# Side-chain swaps in a minibinder against an Lrp/AsnC family regulator

A surface that mixes nonpolar patches, exposed backbone and positive charge makes competing demands on a binder, which must cover the nonpolar parts without stranding polar groups away from water. The site studied here, on an Lrp/AsnC family transcriptional regulator from the TACK group, posed this problem: it comprised an arginine-bearing helical stretch and a neighbouring strand. All structures and binding effects described below were predicted by computation, and none was measured experimentally.

Target sequence: MYALTVKAYVLIQVTPGKTDEILEQLVKIQGVKQASPVTGRYDIIAYVEAESIADLGRIVTRSIRAISGVLSTETAVVISS

Starting 80-residue minibinder: SNEGEAEMAAAKAELAAAAERPTISPEAFRSIVELFAKNGKEDDLMLHLLTLENRAETRRQKRFLVSLQYSFLDILDELQ

A model of the two together, with the target as the first chain:
């Protein structure tokens, strides 16, 4: 198994009351390595590794955003080599 | 090449402008996706869309840019 090459933090807002339910779904997504509930204007921060930025986009748009109760996401791609 | 690089730079500028007034025809967007794909720069385009989304000032701008990400991935799947 080879190392994934793209790392990102996905900042997630969720429907009130659904944080734990969504956390459980997030950690089952291939590429989502960790998801933590947080304080502030976001409810969850997920750490994601992907094979490419296009693949990261697939994880965010087709997997994370597909979870019922995910209201918005912001994707911060790690820019270090 | 320099010509491909210039075309891609112009396309990124067009998308930045379209994000401020969220409208772009499906045909125009498809042409942009095809341009980046033929140059092997799919990652550059996705990064640009994510960056524009992060900088969006309104929910409408953000929804538009998200919709472009869905469309981009659908087009990539078609091009294989």
């Amino acid at each position: 198994m080879y190392a994934l090459t793209v790392k990102a933090y996905v900042l997630i807002q969720v429907t009130p009351g659904k944080t734990d339910e969504i956390l459980e779904q997030l950690v089952k997504i291939q590429g989502v390595k960790q998801a933590s509930p947080v304080t502030g204007r976001y409810d969850i921060i997920a750490y994601v590794e992907a094979e490419s930025i296009a693949d990261l986009g697939r994880i965010v748009t087709r997997s994370i955003r597909a979870i019922s109760g995910v209201l918005s996401t912001e994707t911060a791609v790690v820019i270090s080599s | 090449s320099n010509e491909g690089e210039a075309e891609m730079a112009a396309a990124k500028a067009e998308l930045a402008a379209a994000a401020e007034r969220p409208t772009i025809s499906p045909e125009a967007f498809r042409s942009i996706v095809e341009l980046f794909a033929k140059n092997g720069k799919e990652d550059d385009l996705m990064l640009h869309l994510l960056t524009l989304e992060n900088r969006a000032e309104t929910r409408r701008q953000k929804r538009f840019l998200v919709s472009l990400q869905y469309s981009f991935l659908d087009i990539l799947d078609e091009l294989q």

The binder met the target through its third and fourth helices. Helix 3 lay against the target's Ile53, Ala54 and Gly57 and reached its strand around Thr75, while helix 4 ran along the target's Arg58, Thr61, Arg62 and Arg65. A script chose the swaps, all in the binder. Each mutant was built on and compared with the baseline, meaning the best design up to that point.

## 1. Positions 50, 70 and 73

Changing leucine 50 to phenylalanine, tyrosine 70 to threonine and leucine 73 to phenylalanine gave a mutant that scored above the starting design and became the baseline. On helix 3, Leu50 had packed against the target's Thr75, and Phe50 also reached Leu56 and Gly57. On helix 4, Phe73 kept the leucine's packing against the target's Arg58 and Thr61 and added Ala54 and Gly57, although a backbone hydrogen bond to Arg62 was lost. Thr70 gave up the tyrosine's packing and hydrogen bond at the target's Thr61.

Glycine and alanine leave a helix surface shallow, so flat rings plausibly covered it better than leucines had. The gain could not be assigned to any one swap.

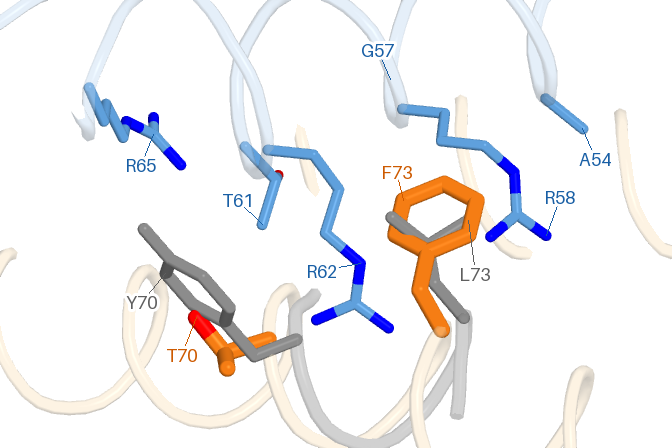
Leucine 73 to phenylalanine and tyrosine 70 to threonine near the target's Ala54, Gly57, Arg58, Thr61 and Arg62, with old side chains gray, new ones orange and target residues blue. Only one of the repeated predictions is pictured each time, with dashes for its possible hydrogen bonds; the discussion ignores those that don't recur across predictions.

## 2. Positions 23 and 60

With threonine 23 to serine and arginine 60 to glutamate, the design scored above the baseline, and both swaps were carried forward. Neither the loop position 23 nor position 60 on helix 4 made steady contact with the target, before or after, though Phe50 gained packing against the target's Val60. A more negative binder may have suited the arginine-rich site, but the contacts offered little explanation.

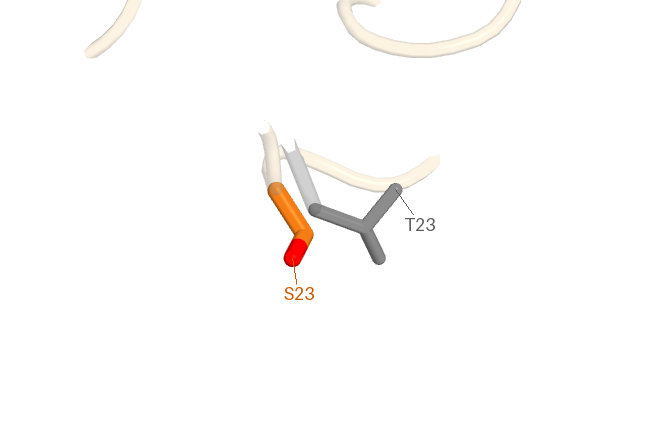
Threonine 23 to serine, with no target residue near enough to be drawn.

## 3. Positions 50 and 53

Phenylalanine 50 to methionine, paired with glutamate 53 to arginine, scored far below the baseline. Of the ring's partners on the target, Leu56, Gly57, Val60 and Thr75, the methionine retained only Leu56. On the same helix, the binder's Glu53 had formed a salt bridge with the target's Arg65; its replacement put positive charge there instead, despite hydrogen bonding to the target's Thr73 backbone. The binder's Lys62 lost its own bond to that backbone, and Phe73 left the target's Thr61. Reduced packing and charge repulsion were both plausible causes.

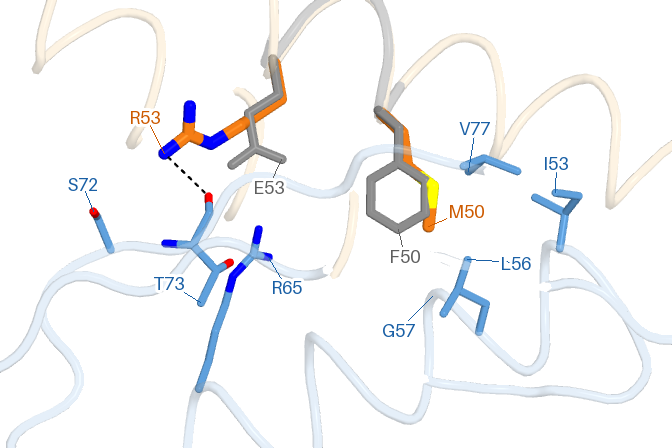
Phenylalanine 50 to methionine and glutamate 53 to arginine beside the target's Leu56, Gly57, Arg65 and Thr73.

## 4. Positions 43 and 53

The mutant carrying aspartate 43 to serine and glutamate 53 to isoleucine also scored far below the baseline. Ser43, on helix 3, preserved the aspartate's hydrogen bonds to the backbone of the target's Ile53 and Ala54, though without its charge. The new isoleucine only grazed the target's Arg65, and the binder's Lys62 again lost its backbone bond. The missing salt bridge was an obvious suspect, but removing the charge at 43 could also have mattered.

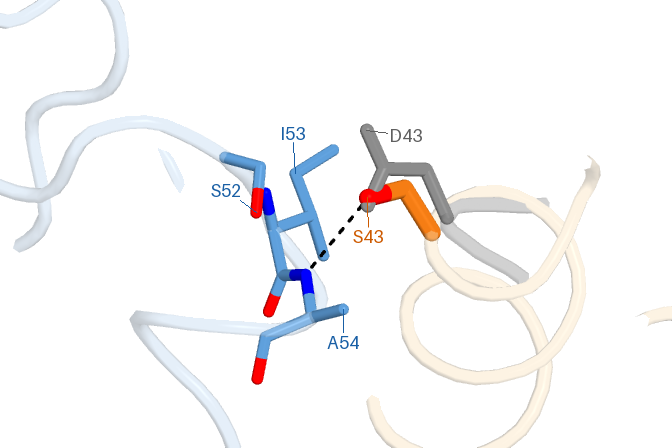
Aspartate 43 to serine beside the target's Ser52, Ile53 and Ala54.

## 5. Positions 50, 69 and 70

Returning phenylalanine 50 to leucine and threonine 70 to tyrosine, together with glutamine 69 to methionine, produced a score far below the baseline. Leu50 retreated to the target's Thr75 alone, while Tyr70 recovered its contacts with Thr61. Met69, on helix 4, packed against that threonine too, but lost the glutamine's hydrogen bond to the target's Arg65. The binder's Glu53 salt bridge, Lys62 hydrogen bond and Phe73 packing on Thr61 all disappeared. The new contacts apparently could not offset these wider losses.

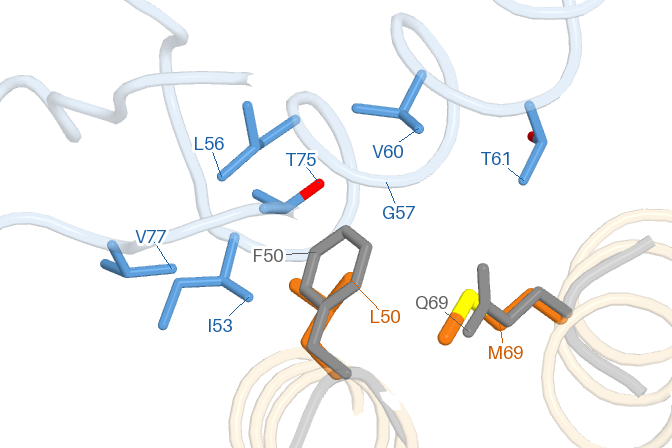
Phenylalanine 50 to leucine and glutamine 69 to methionine near the target's Leu56, Gly57, Val60, Thr61 and Thr75.

## 6. Position 69

Glutamine 69 to serine, made alone, scored below the baseline. Glutamine had hydrogen bonded to the target's Arg65, whereas serine only brushed Arg65 and Thr61. Phe50 also lost contact with the target's Val60. Serine can accept a hydrogen bond, but was probably too short to do so here.

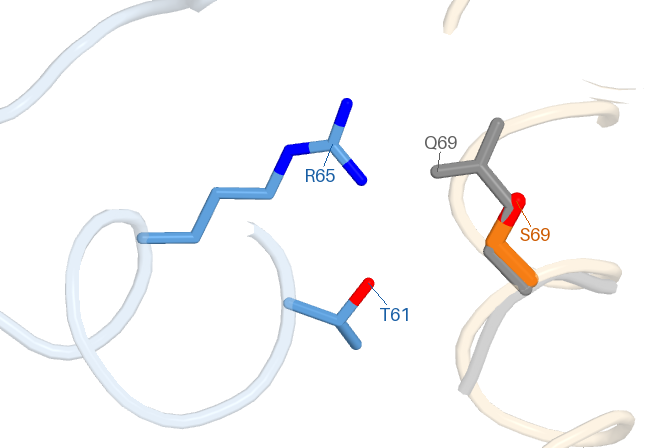
Glutamine 69 to serine beside the target's Thr61 and Arg65.

## 7. Positions 43 and 50

When aspartate 43 to valine was combined with phenylalanine 50 to threonine, the score fell far below the baseline. No reliable binding arrangement was predicted, so new contacts could not be assessed. Valine's side chain cannot hydrogen bond to the target's backbone, and threonine is much smaller than the ring that had spanned its helix and strand. Either change might have unseated helix 3.

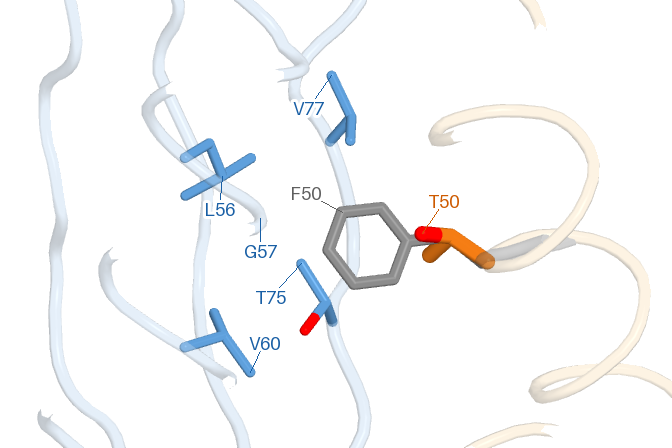
Phenylalanine 50 to threonine, overlaid on the baseline's pose, near the target's Leu56, Gly57, Val60 and Thr75.

## 8. Positions 46 and 62

Methionine 46 to leucine with lysine 62 to tryptophan scored far below the baseline. Met46, on helix 3, had covered the target's Ile53, Ala54 and Gly57, but leucine touched only Ile53. The binder's Asp43 lost its backbone hydrogen bonds, and Phe50 lost the target's Leu56. On helix 4, Trp62 kept a bond to the target's Thr73 backbone and added packing on Ser72 and Thr73. The losses clustered on helix 3, suggesting that branched leucine fitted less well than flexible methionine, although the tryptophan could have shifted the binder.

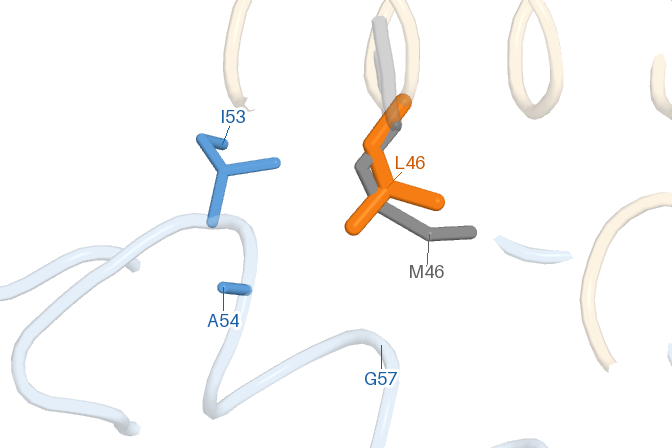
Methionine 46 to leucine beside the target's Ile53, Ala54 and Gly57.

## 9. Position 11

Alanine 11 to glycine scored above the baseline and was carried forward. This helix 1 position had no steady contact with the target in either form, and Phe50 lost its packing on the target's Val60. The contacts did not explain the gain, particularly as glycine usually destabilizes helices.

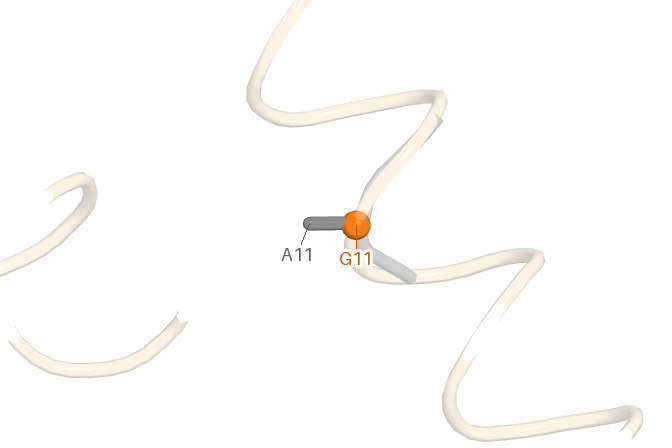
Alanine 11 to glycine, with no target residue within drawing range.

## 10. Position 69

Shortening glutamine 69 to asparagine left the mutant scoring far below the baseline. The amide remained, but the hydrogen bond to the target's Arg65 gave way to marginal contact with Arg65 and Thr61. As with serine, insufficient reach was the likely cause, though the contacts did not show why this drop was larger.

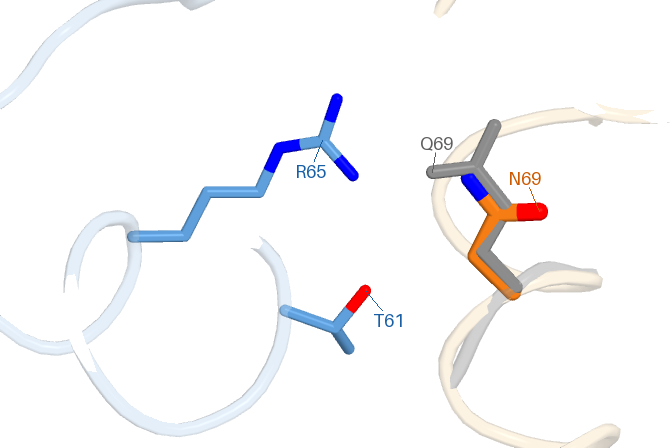
Glutamine 69 to asparagine beside the target's Thr61 and Arg65.

## 11. Position 66

The swap of valine 66 to tyrosine scored far below the baseline. Val66, on helix 4, had packed against the target's Arg65. Tyrosine kept that packing, added a backbone hydrogen bond to Arg65 and reached Ser72, while Phe50 gained the target's Val77. However, the binder's Met46 lost the target's Ala54, and Lys62 lost its bond to the strand. The bulky ring may have nudged the binder out of position.

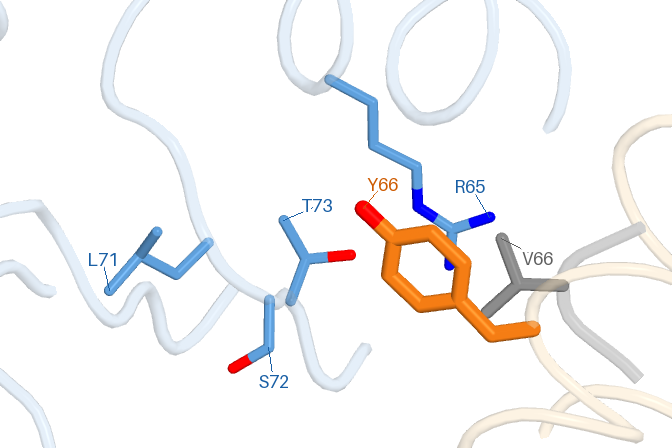
Valine 66 to tyrosine among the target's Arg65, Leu71, Ser72 and Thr73.

## 12. Position 77

A score far below the baseline followed the swap of aspartate 77 to histidine. Near the end of helix 4, Asp77 had formed salt bridges with the target's Arg58 and Arg62; histidine, usually neutral, made no lasting contact. With no other contact changing, the result pointed strongly to the value of a negative charge here.

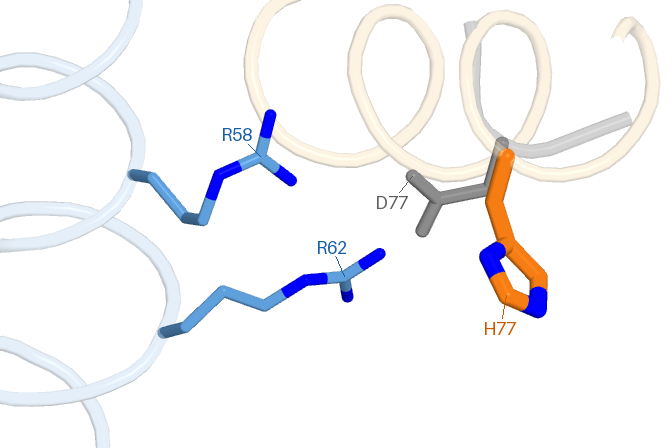
Aspartate 77 to histidine near the target's Arg58 and Arg62.

## 13. Positions 53, 66 and 70

Together, glutamate 53 to lysine, valine 66 to glutamine and threonine 70 to methionine scored far below the baseline. The complex could not be modelled with confidence. Glu53 and Val66 had both engaged the target's Arg65, while Thr70 had scarcely touched its Arg62. Repulsion between lysine and arginine was a reasonable explanation, but was not separated from the other swaps.

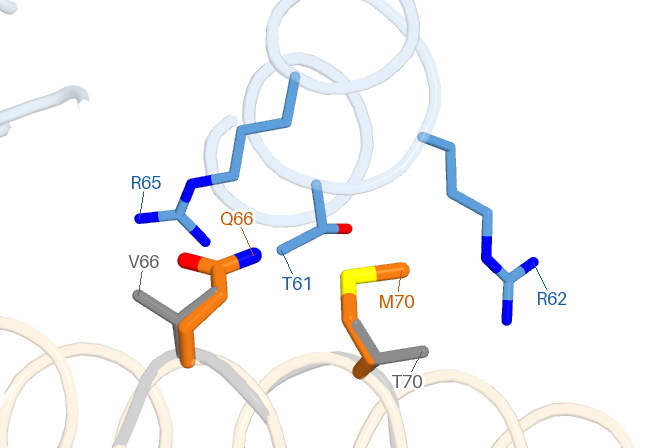
Threonine 70 to methionine and valine 66 to glutamine, overlaid on the baseline's pose, near the target's Thr61, Arg62 and Arg65.

## 14. Positions 66 and 74

Valine 66 to tryptophan and aspartate 74 to serine brought the score far below the baseline. Like tyrosine, Trp66 packed on the target's Arg65 and Ser72 while the binder's Lys62 lost its hydrogen bond. Further along helix 4, Ser74 made only glancing contact with the target's Arg62, where aspartate had formed a salt bridge. Both crowding and lost charge pairing may have contributed.

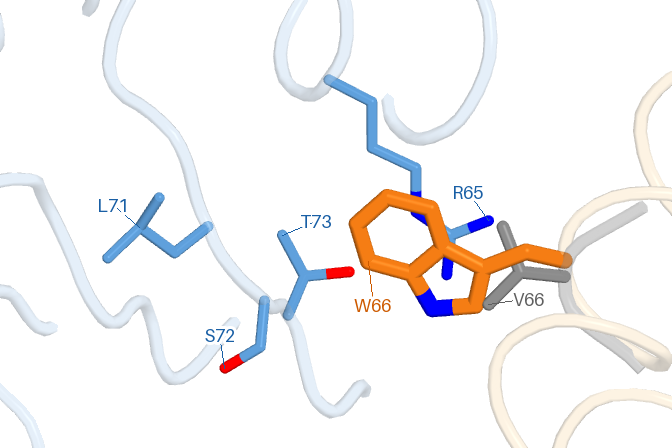
Valine 66 to tryptophan among the target's Arg65, Leu71, Ser72 and Thr73.

## 15. Position 43

Lengthening aspartate 43 to glutamate scored far below the baseline. Glutamate kept the charge and the bonds to the target's Ile53 and Ala54 backbone, and added packing on Ser52. The binder's Met46, however, lost the target's Ala54 and Gly57. Making the same bonds with a longer side chain may have held helix 3 away from the surface.

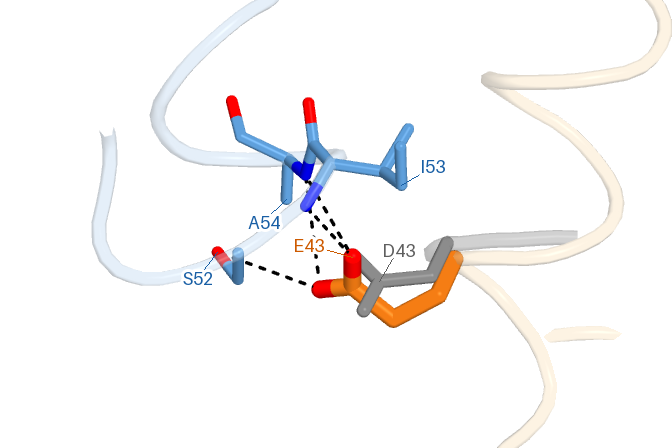
Aspartate 43 to glutamate beside the target's Ser52, Ile53 and Ala54.

## 16. Position 47

Leucine 47 to tyrosine scored about level with the baseline and was not retained. Both side chains packed from helix 3 against the target's Ile53 and Val77. There appeared to be room for a ring, but it found no additional partner.

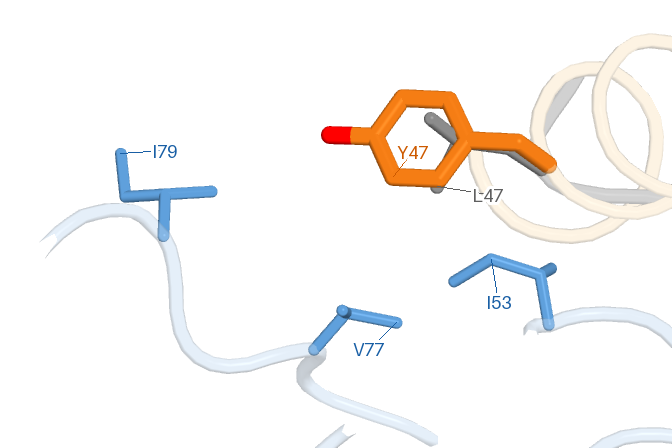
Leucine 47 to tyrosine near the target's Ile53, Val77 and Ile79.

## 17. Positions 46, 69 and 76

The combination of methionine 46 to phenylalanine, glutamine 69 to arginine and leucine 76 to isoleucine scored far below the baseline. Its placement on the target was too uncertain to yield contacts. A rigid ring may have fitted poorly in methionine's place, and arginine at 69 could have repelled the target's Arg65. Leu76, on helix 4, had only skimmed the target's Arg58, but its swap could not be excluded as a cause.

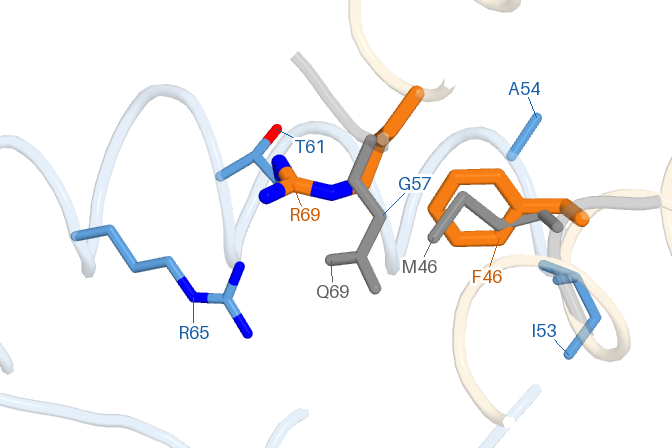
Methionine 46 to phenylalanine and glutamine 69 to arginine near the target's Ile53, Ala54, Gly57, Thr61 and Arg65.

## 18. Position 62

With lysine 62 to methionine, the mutant scored below the baseline. Lysine had hydrogen bonded to the target's Thr73 backbone, whereas methionine, similar in length but lacking the amino group, made no stable contact. The bond therefore seemed useful, although the tryptophan mutant showed that keeping it did not guarantee a good score.

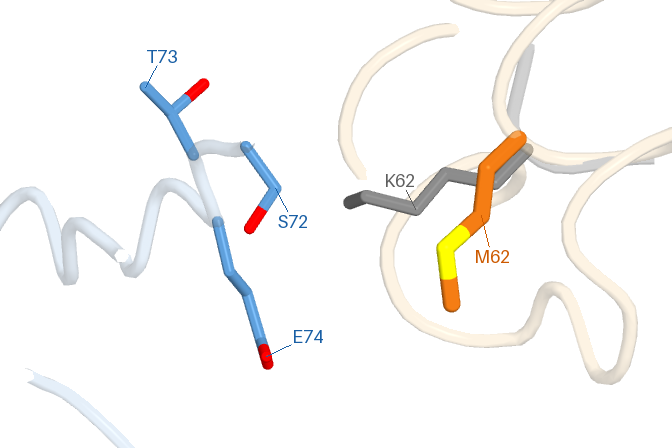
Lysine 62 to methionine beside the target's Ser72, Thr73 and Glu74.

## The resulting design

The best design was mutant 9, which scored far above the start and had a confidently predicted interface. It carried Gly11, Ser23, Phe50, Glu60, Thr70 and Phe73.

Its sequence: SNEGEAEMAAGKAELAAAAERPSISPEAFRSIVELFAKNGKEDDLMLHLFTLENRAETREQKRFLVSLQTSFFDILDELQ

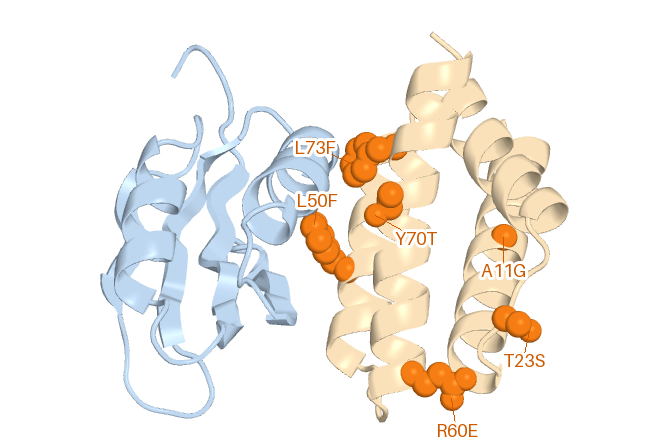
The whole complex, with the target pale blue, the binder pale orange and side chains that differ from the start as orange spheres.

## What the target asks of a binder

The predictions favored broad nonpolar coverage of the target's helix around Gly57, supplied by the binder's Met46, Phe50 and Phe73, although neither ring was tested in isolation. Position 47 accepted leucine or tyrosine against the target's Ile53 and Val77.

Around this patch, they favored acidic binder residues facing the target's arginines: Asp77 for Arg58 and Arg62, and, on evidence from combined swaps, Asp74 for Arg62 and Glu53 for Arg65. The target's Arg65 was also best served by a long Gln69 and a compact Val66. The target's backbone was met by the binder's short Asp43 at Ile53 and Ala54, Lys62 at Thr73, and the unvaried Asn54 at Thr75.

The predictions disfavored removing those acids, placing positive charge beside the target's Arg65, shortening the binder's side chain at 69, lengthening that at 43, or putting a large ring at 66. Added contacts were of little predicted value when they came at the expense of existing packing and hydrogen bonds.